The target is a GIY-YIG nuclease family protein from Alphaproteobacteria.

Target sequence: MTMEKSRRKELVRDFKKREALPGIFAVRCLATGEVWIGPSRNLEAQQNSIWFQLRLGNHRVTAMQAAWNAHGEENLVYEIVERMEDADMTPYLLQSLLKERLAFWRKELSAGLAVG

Starting minibinder sequence: SPEEFLSEEDREELEELREEIDEELEEVIEEYGGPPEPPPAEGEGSPAELRAMRVYYEADYFYQVIDFIEDEEDAREFLEDMRDLVEYLEENP

Predicted structure:
Amino acid sequence: MTMEKSRRKELVRDFKKREALPGIFAVRCLATGEVWIGPSRNLEAQQNSIWFQLRLGNHRVTAMQAAWNAHGEENLVYEIVERMEDADMTPYLLQSLLKERLAFWRKELSAGLAVG
Amino acid sequence: SPEEFLSEEDREELEELREEIDEELEEVIEEYGGPPEPPPAEGEGSPAELRAMRVYYEADYFYQVIDFIEDEEDAREFLEDMRDLVEYLEENP
Repeated sequence: MTMEKSRRKELVRDFKKREALPGIFAVRCLATGEVWIGPSRNLEAQQNSIWFQLRLGNHRVTAMQAAWNAHGEENLVYEIVERMEDADMTPYLLQSLLKERLAFWRKELSAGLAVG
Repeated sequence: SPEEFLSEEDREELEELREEIDEELEEVIEEYGGPPEPPPAEGEGSPAELRAMRVYYEADYFYQVIDFIEDEEDAREFLEDMRDLVEYLEENP
């Protein structure tokens, strides 16, 4: 019991801390030219999360959900805008860098936010 | 973080909701072995599988967004979204 419960708590801890390619992503609607950007701690898995929510009709960014509903999955494109490739960055520094780069790209691209 | 902008009562509720979501996530990870990589096609998957995917992906969303909550309105919406997930889980055991 103790060992099994300890292993389950480790699985959730690993989920919360999972290492990946952090950075800034964009979702673009080809039909309208709308662009939404957001930060991610795992750029390679981020699209799966967004597309799952869009398919459920459950994405919190209502403009993005509306674009998906009106124009279809084939008209939304997921793009990586910037990768944060310093593997030794602490979580605090990564959070600060992601916030800074998100603000930079939001202004640079005149984009909406892909998060909520 | 949302805690910076919530009342003491709402912070306590947030922690309770996080604990419930963590427990559900533990069960999903144990049963399914990790994240489902491709999203299912619309209409595919059993109710139990769809429930597990909602737990996984919405918890993932919460844990990624939490560090970017910077005002009271966003903090309250975050708390409400967590309530909504837990309510869904209670209605779909």

Nothing here rests on measurement; every structure and every outcome is a computed prediction.

In the binder's second helix, Tyr57 lies against the target's Asn48, Ser49 and Phe52, while Val65 grazes target Val115. Is Tyr57Leu + Val65Thr deleterious to binding? Yes, it is predicted to be, so the starting design remains the incumbent, our best so far. The variant cannot be placed reliably on the target. Losing the broad aromatic ring may be responsible, but the two mutations are not separated.

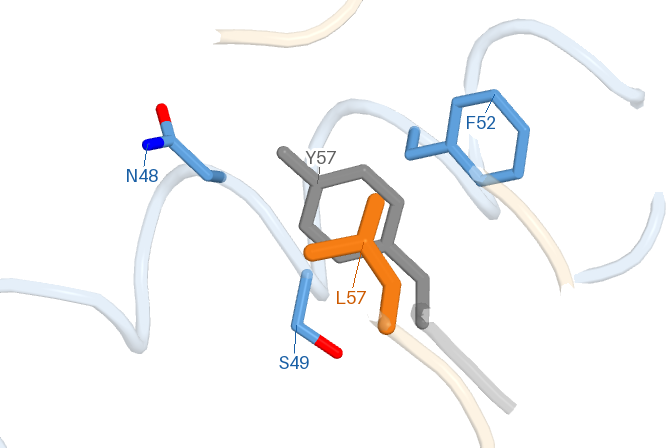
Tyr57Leu beside target Asn48, Ser49 and Phe52, with the old side chain gray, the new one orange and target residues blue. Throughout, dashed lines are the polar contacts of just the one model drawn; the text follows the consensus of the predictions, so the two can differ.

Glu70, in a binder loop, rests against target Lys99 and forms a salt bridge with it. Is Glu70Arg likely to hurt the interaction? No, predicted binding stays about the same, and we keep the incumbent. The bridge disappears and the arginine sits near the like charge of target Arg106, so this ion pair probably contributes little.

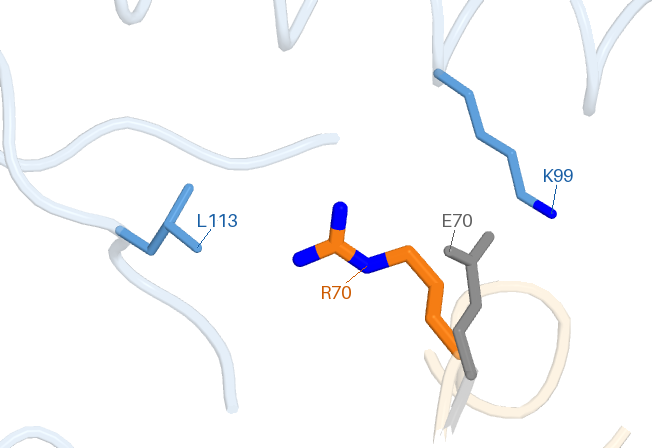
Glu70Arg with target Lys99 and Leu113.

Take that same bridging glutamate together with the binder's Tyr56, which leans on target Phe15 from the second helix. Would Tyr56Glu + Glu70Lys tighten or loosen the grip? Loosen it, by prediction, and the pair is dropped. No trustworthy arrangement of the complex emerges. Since position 70 tolerates a positive arginine, suspicion falls on putting a carboxylate where an aromatic ring meets a hydrophobic surface.

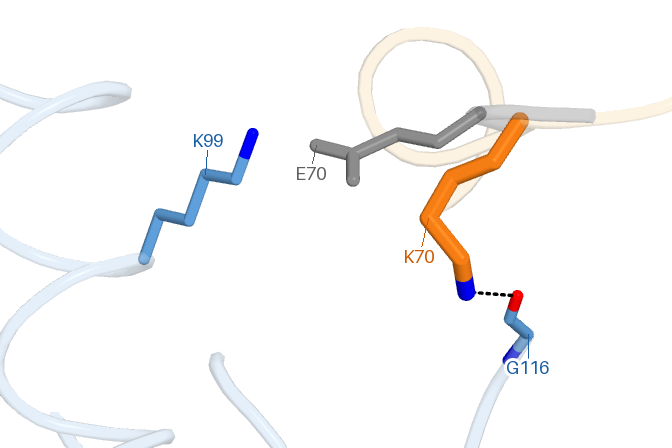
Glu70Lys with target Lys99 and Gly116.

Further along that binder helix, Asp60 touches target Phe15 and pairs with target Arg18, while Gln64 skims the target's Pro39, Ser40, Arg41 and Gln46. If we introduce Asp60Trp + Gln64Leu, should the binder improve? No, expect no meaningful change; the incumbent stays. The tryptophan covers the target's Phe15, Asn42 and Ala45 and hydrogen-bonds to its Gln46, and the leucine meets its Pro39. Salt bridges to target Arg18 and Arg8 are lost, however, so gains and losses may cancel.

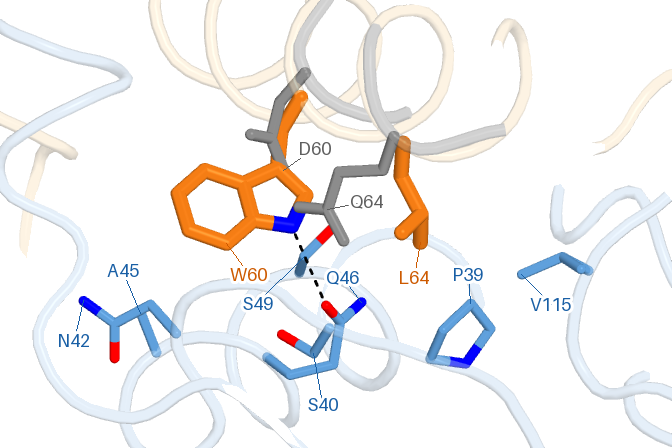
Asp60Trp + Gln64Leu among target Pro39, Ser40, Asn42, Ala45 and Gln46.

The binder's Glu26, in the first helix, lies along target Arg8 and Val12, and its Tyr61, in the second, meets target Arg60. Does Glu26Asp + Tyr61Gln favour or disfavour binding? It is predicted to do neither, and is not kept. The new aspartate bridges to target Lys16 as binder Asp22 lets go of it, and the glutamine only brushes target Ser49, Val115 and Gly116. This looks like an exchange of contacts without net benefit.

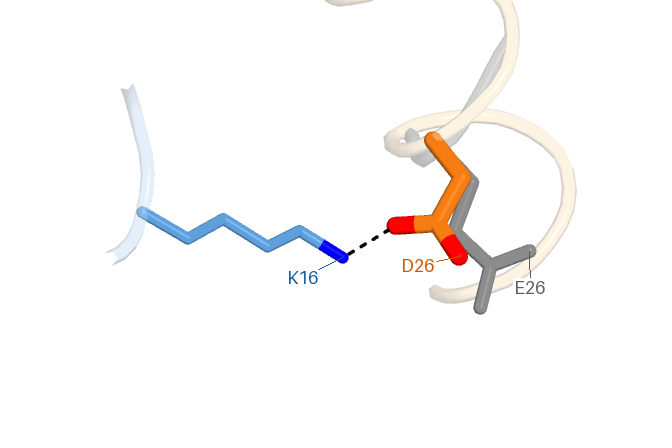
Glu26Asp near target Lys16, with the old binder superimposed on the new pose.

The binder's own Pro39 sits in a loop against target Asn48, Phe52 and Arg55, with a backbone hydrogen bond to that arginine. Does Pro39Leu weaken or strengthen binding? It strengthens predicted binding, giving us a new incumbent. Leucine keeps the same partners and the hydrogen bond. Elsewhere, binder Tyr61 and Gln64 gain hydrogen bonds to the backbone of target Gly116 and Arg41, respectively, while some packing on target Val12 and Phe15 goes. Releasing proline's constraint on the backbone may let the binder settle more comfortably.

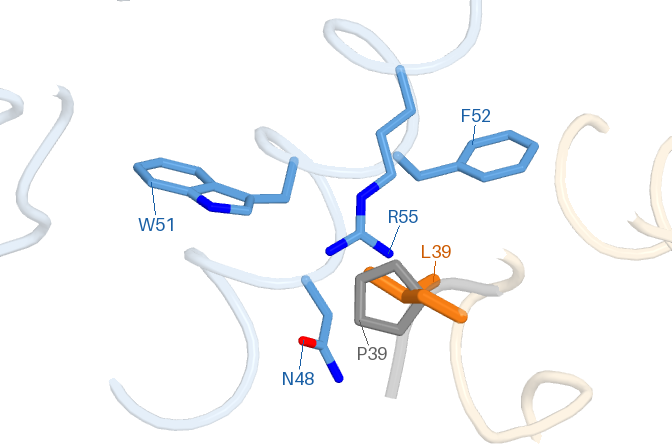
Pro39Leu with target Asn48, Trp51, Phe52 and Arg55.

In the first helix, binder Asp22 forms a salt bridge with target Lys16. Is Asp22Glu deleterious? No, it is computed to be neutral, and the incumbent stands. Glutamate makes the same bridge, suggesting that either length of acid can reach the flexible lysine.

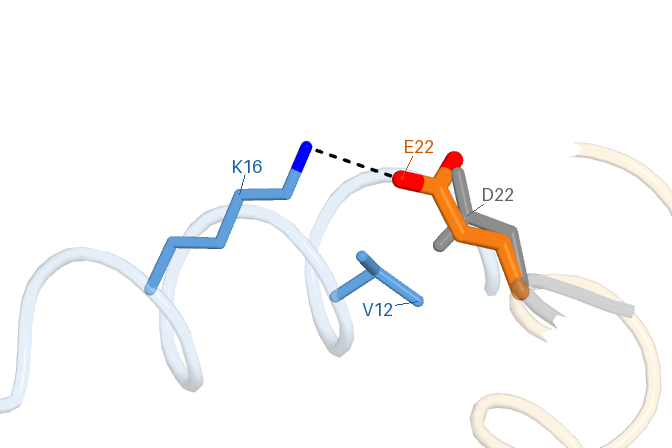
Asp22Glu with target Val12 and Lys16.

Leu25, in the binder's first helix, contacts target Phe15; Met53, in its second, contacts target Phe52. Can you say whether Leu25Asp + Met53Trp is likely to hurt? Yes, it is predicted to hurt, and both are discarded. The aspartate pairs with target Lys16 and the tryptophan meets target Asn48 and Phe52, but binder Leu39, Arg54 and Tyr57 lose contact with target Asn48, Leu56 and Phe52, respectively. The bulky ring may crowd its neighbours, the leucine's hydrophobic contact may be missed, or both.

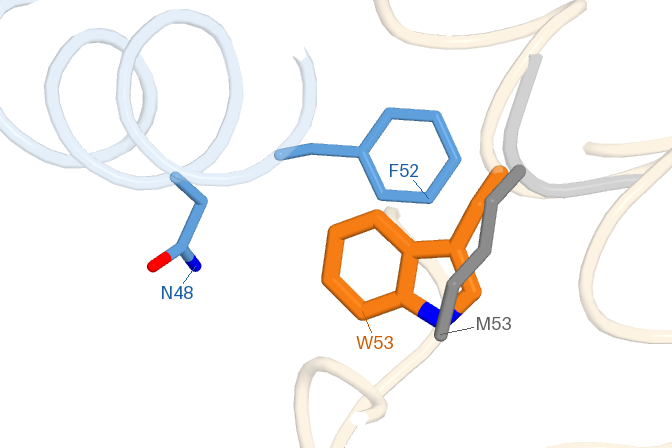
Met53Trp with target Asn48 and Phe52.

Glu77, in the binder's third helix, only just reaches target Gly116. Would Glu77Ala tighten or loosen the grip? Neither, the prediction says, so glutamate stays. Alanine has no persistent contact with the target, and there is apparently little here to lose.

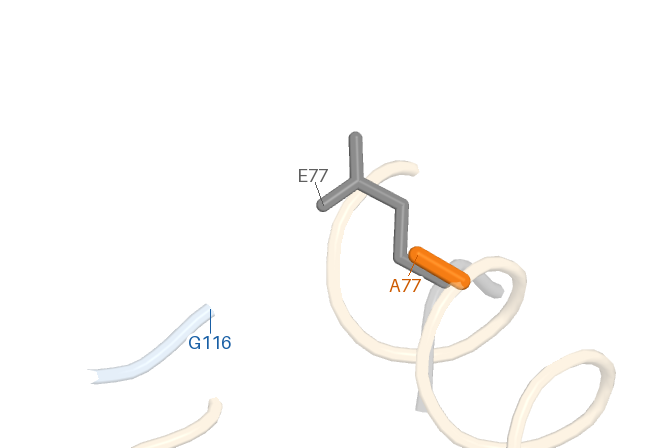
Glu77Ala with target Gly116.

The binder's loop residue Gly45 has no stable partner on the target, and its Asp60 now merely grazes target Phe15 and Ser49. If we introduce Gly45Leu + Asp60Phe, should we expect improvement? Yes, a large one is predicted, and this becomes the incumbent. The phenylalanine nestles among the target's Phe15, Asn42, Ala45, Gln46 and Ser49. The new leucine just brushes target Phe52, which binder Leu50 now also contacts. Replacing a poorly engaged charge with a well-fitting ring plausibly explains much of the gain, though neither mutation is tested alone. The earlier tryptophan may fit less well, but it comes with a different companion and background.

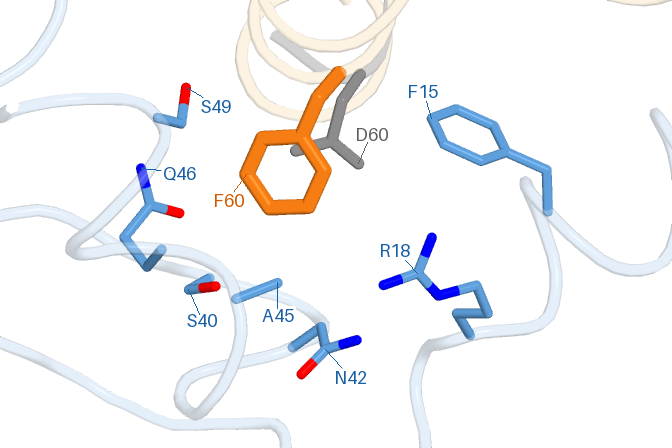
Asp60Phe among target Phe15, Asn42, Ala45, Gln46 and Ser49.

Binder Tyr57 still lies across target Asn48, Ser49 and Phe52. Would you say Tyr57Ile favours or disfavours binding? It strongly disfavours predicted binding and is rejected. Isoleucine retains target Ser49 and Phe52 but trades Asn48 for Gln53, and the binder loses backbone hydrogen bonds from its Pro40 to target Arg55 and from its Tyr63 to target Arg41. This single mutation isolates the tyrosine's importance. A shorter aliphatic side chain seems unable to stand in for the flat ring, which also fits the leucine result.

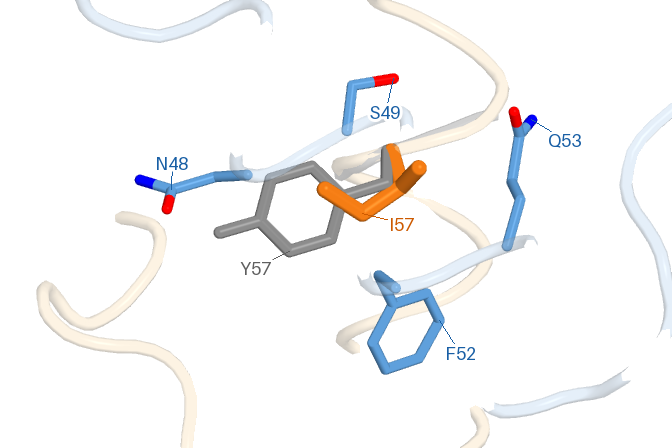
Tyr57Ile with target Asn48, Ser49, Phe52 and Gln53.

Binder Asp22 now touches target Val12 besides bridging to Lys16, while Glu42, in a binder loop, scarcely reaches target Arg55. Does Asp22Glu + Glu42Leu weaken or strengthen binding? It strengthens it in the model, and both mutations enter the incumbent. The new glutamate preserves the bridge, and the leucine settles onto target Phe52, Arg55 and Leu56. Because Asp22Glu alone is neutral in an earlier background, the likelier cause is leucine covering this largely hydrophobic patch.

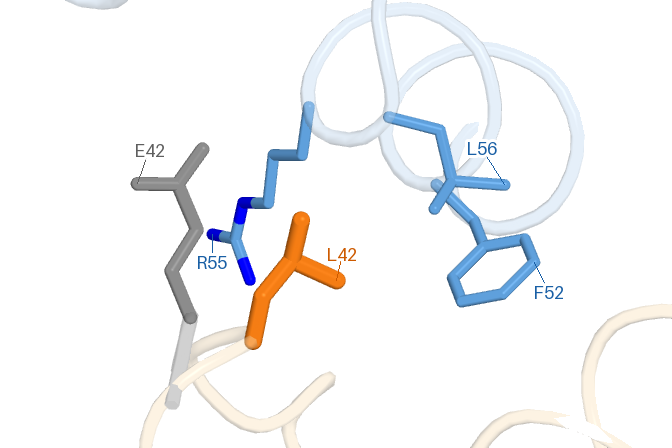
Glu42Leu with target Phe52, Arg55 and Leu56.

Leu50, in the binder's second helix, also rests on target Phe52. Is Leu50Met deleterious to binding? No, its predicted effect is neutral, and leucine remains. Methionine reaches both target Phe52 and Leu56, but the added contact may be worth little on a patch already covered.

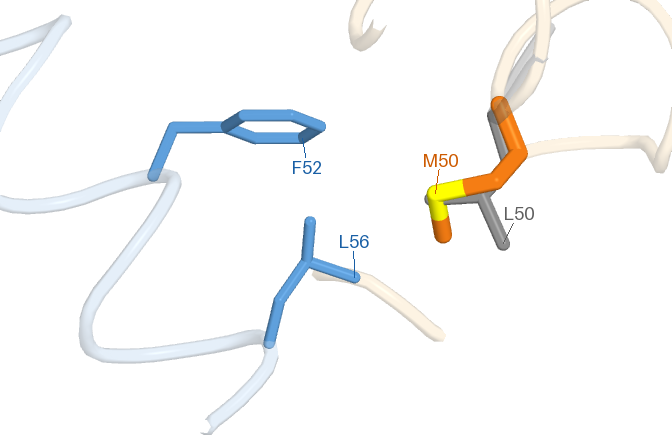
Leu50Met with target Phe52 and Leu56.

Binder Gln64 hydrogen-bonds to the backbone of target Arg41. Is Gln64Glu likely to harm the interaction? No, modelled binding hardly moves, and the incumbent holds. Glutamate keeps a hydrogen bond to that backbone and adds packing against target Ser40 and Arg41. The cost of partly burying a charge may offset the closer fit.

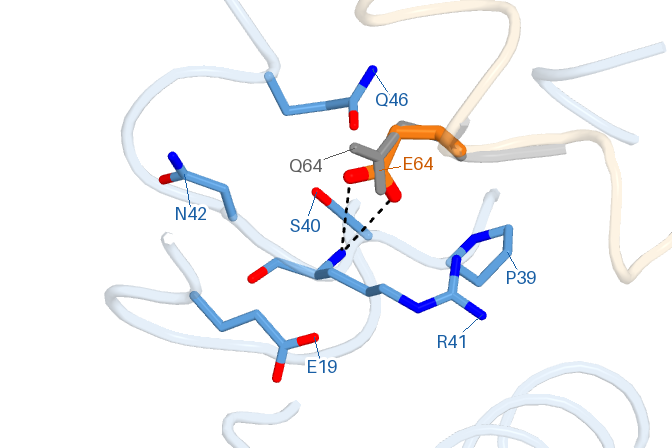
Gln64Glu among target Glu19, Pro39, Ser40, Arg41, Asn42 and Gln46.

In this incumbent, binder Glu77 has no lasting contact with the target. Would Glu77Ala tighten or loosen the grip now? Neither is expected, and it is not adopted. Alanine makes no steady contact either, as suits a position outside the interface.

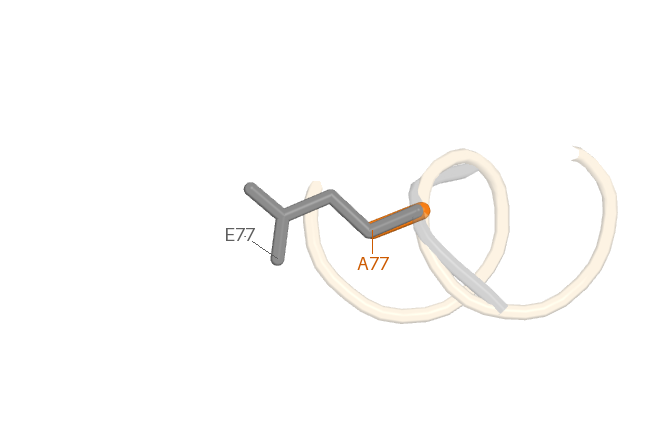
Glu77Ala, with no target residue near enough to show.

Binder Leu42 covers target Phe52, Arg55 and Leu56, and binder Phe60 sits among target Phe15, Asn42, Ala45, Gln46 and Ser49. If we introduce Leu42Glu + Phe60Ala, should the binder improve? No, expect a steep decline; we keep the incumbent. Glutamate only skims target Arg55, alanine retains just target Phe15, and binder Tyr63 loses its backbone hydrogen bond to target Arg41. Stripping hydrophobic packing from both sites is the probable cause, though we cannot apportion the loss.

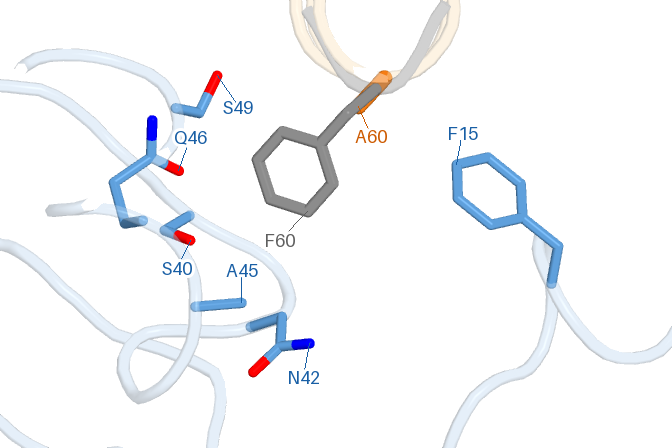
Phe60Ala among target Phe15, Ser40, Asn42, Ala45, Gln46 and Ser49.

The binder's Leu50 still touches target Phe52, whereas its Asp74, in the third helix, has no regular target partner. Does Leu50Met + Asp74Ser favour or disfavour binding? By prediction it does neither, leaving the incumbent in place. Methionine again adds target Leu56, serine stays unengaged, and binder Glu37 gains a hydrogen bond to target Asn48. The contacts alone do not explain why these additions bring no benefit.

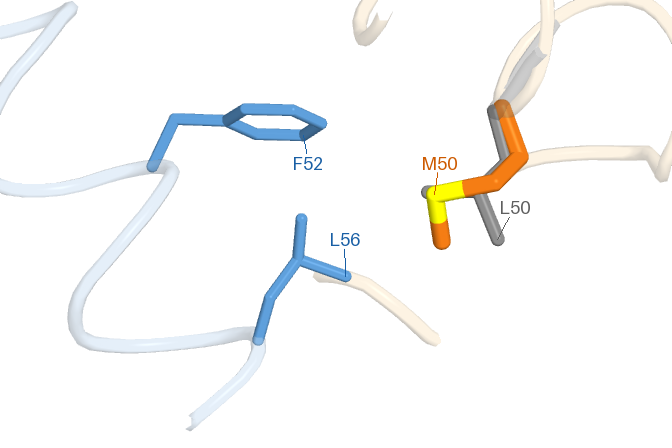
Leu50Met beside target Phe52 and Leu56.

The best design overall therefore carries Asp22Glu + Pro39Leu + Glu42Leu + Gly45Leu + Asp60Phe. It is predicted to bind far better than the start, and its interface is modelled with confidence.

Final sequence: SPEEFLSEEDREELEELREEIEEELEEVIEEYGGPPEPLPALGELSPAELRAMRVYYEAFYFYQVIDFIEDEEDAREFLEDMRDLVEYLEENP

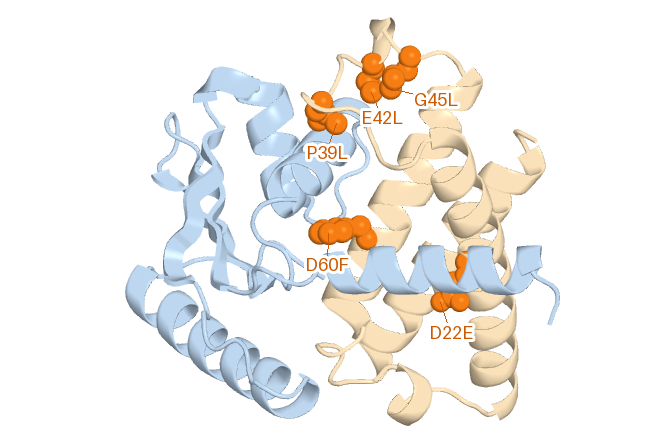
The whole final complex, with the target pale blue, the binder pale orange and side chains that differ from the start as orange spheres.

So what does this target want from a binder? The predictions favour hydrophobic coverage around its Phe52 and Phe15. On the target helix bearing Phe52, Arg55 and Leu56, they favour leucines at binder positions 39 and 42 and tyrosine at 57, supported by binder Leu50, Met53 and Arg54 and by backbone hydrogen bonds to target Arg55. Between target Phe15 and the stretch from Asn42 to Ser49, they favour phenylalanine at binder position 60, a gain seen together with leucine at 45. Binder Leu25, Ile29, Tyr56 and Tyr63 complete the cover of target Phe15.

Around these patches, binder acids at 22, 30, 58, 67, 70 and 81 meet the target's lysines and arginines. Those tested seem forgiving: either acid serves at 22, and 70 tolerates arginine. The predictions argue against aliphatic replacements at binder position 57, and against the paired mutations that put an acid in place of a hydrophobic contact at 25, 42 or 56, including those that also enlarge 53 or shrink 60. They offer nothing for the changes tried at 74 and 77, or for extending position 50 over a patch that is already covered.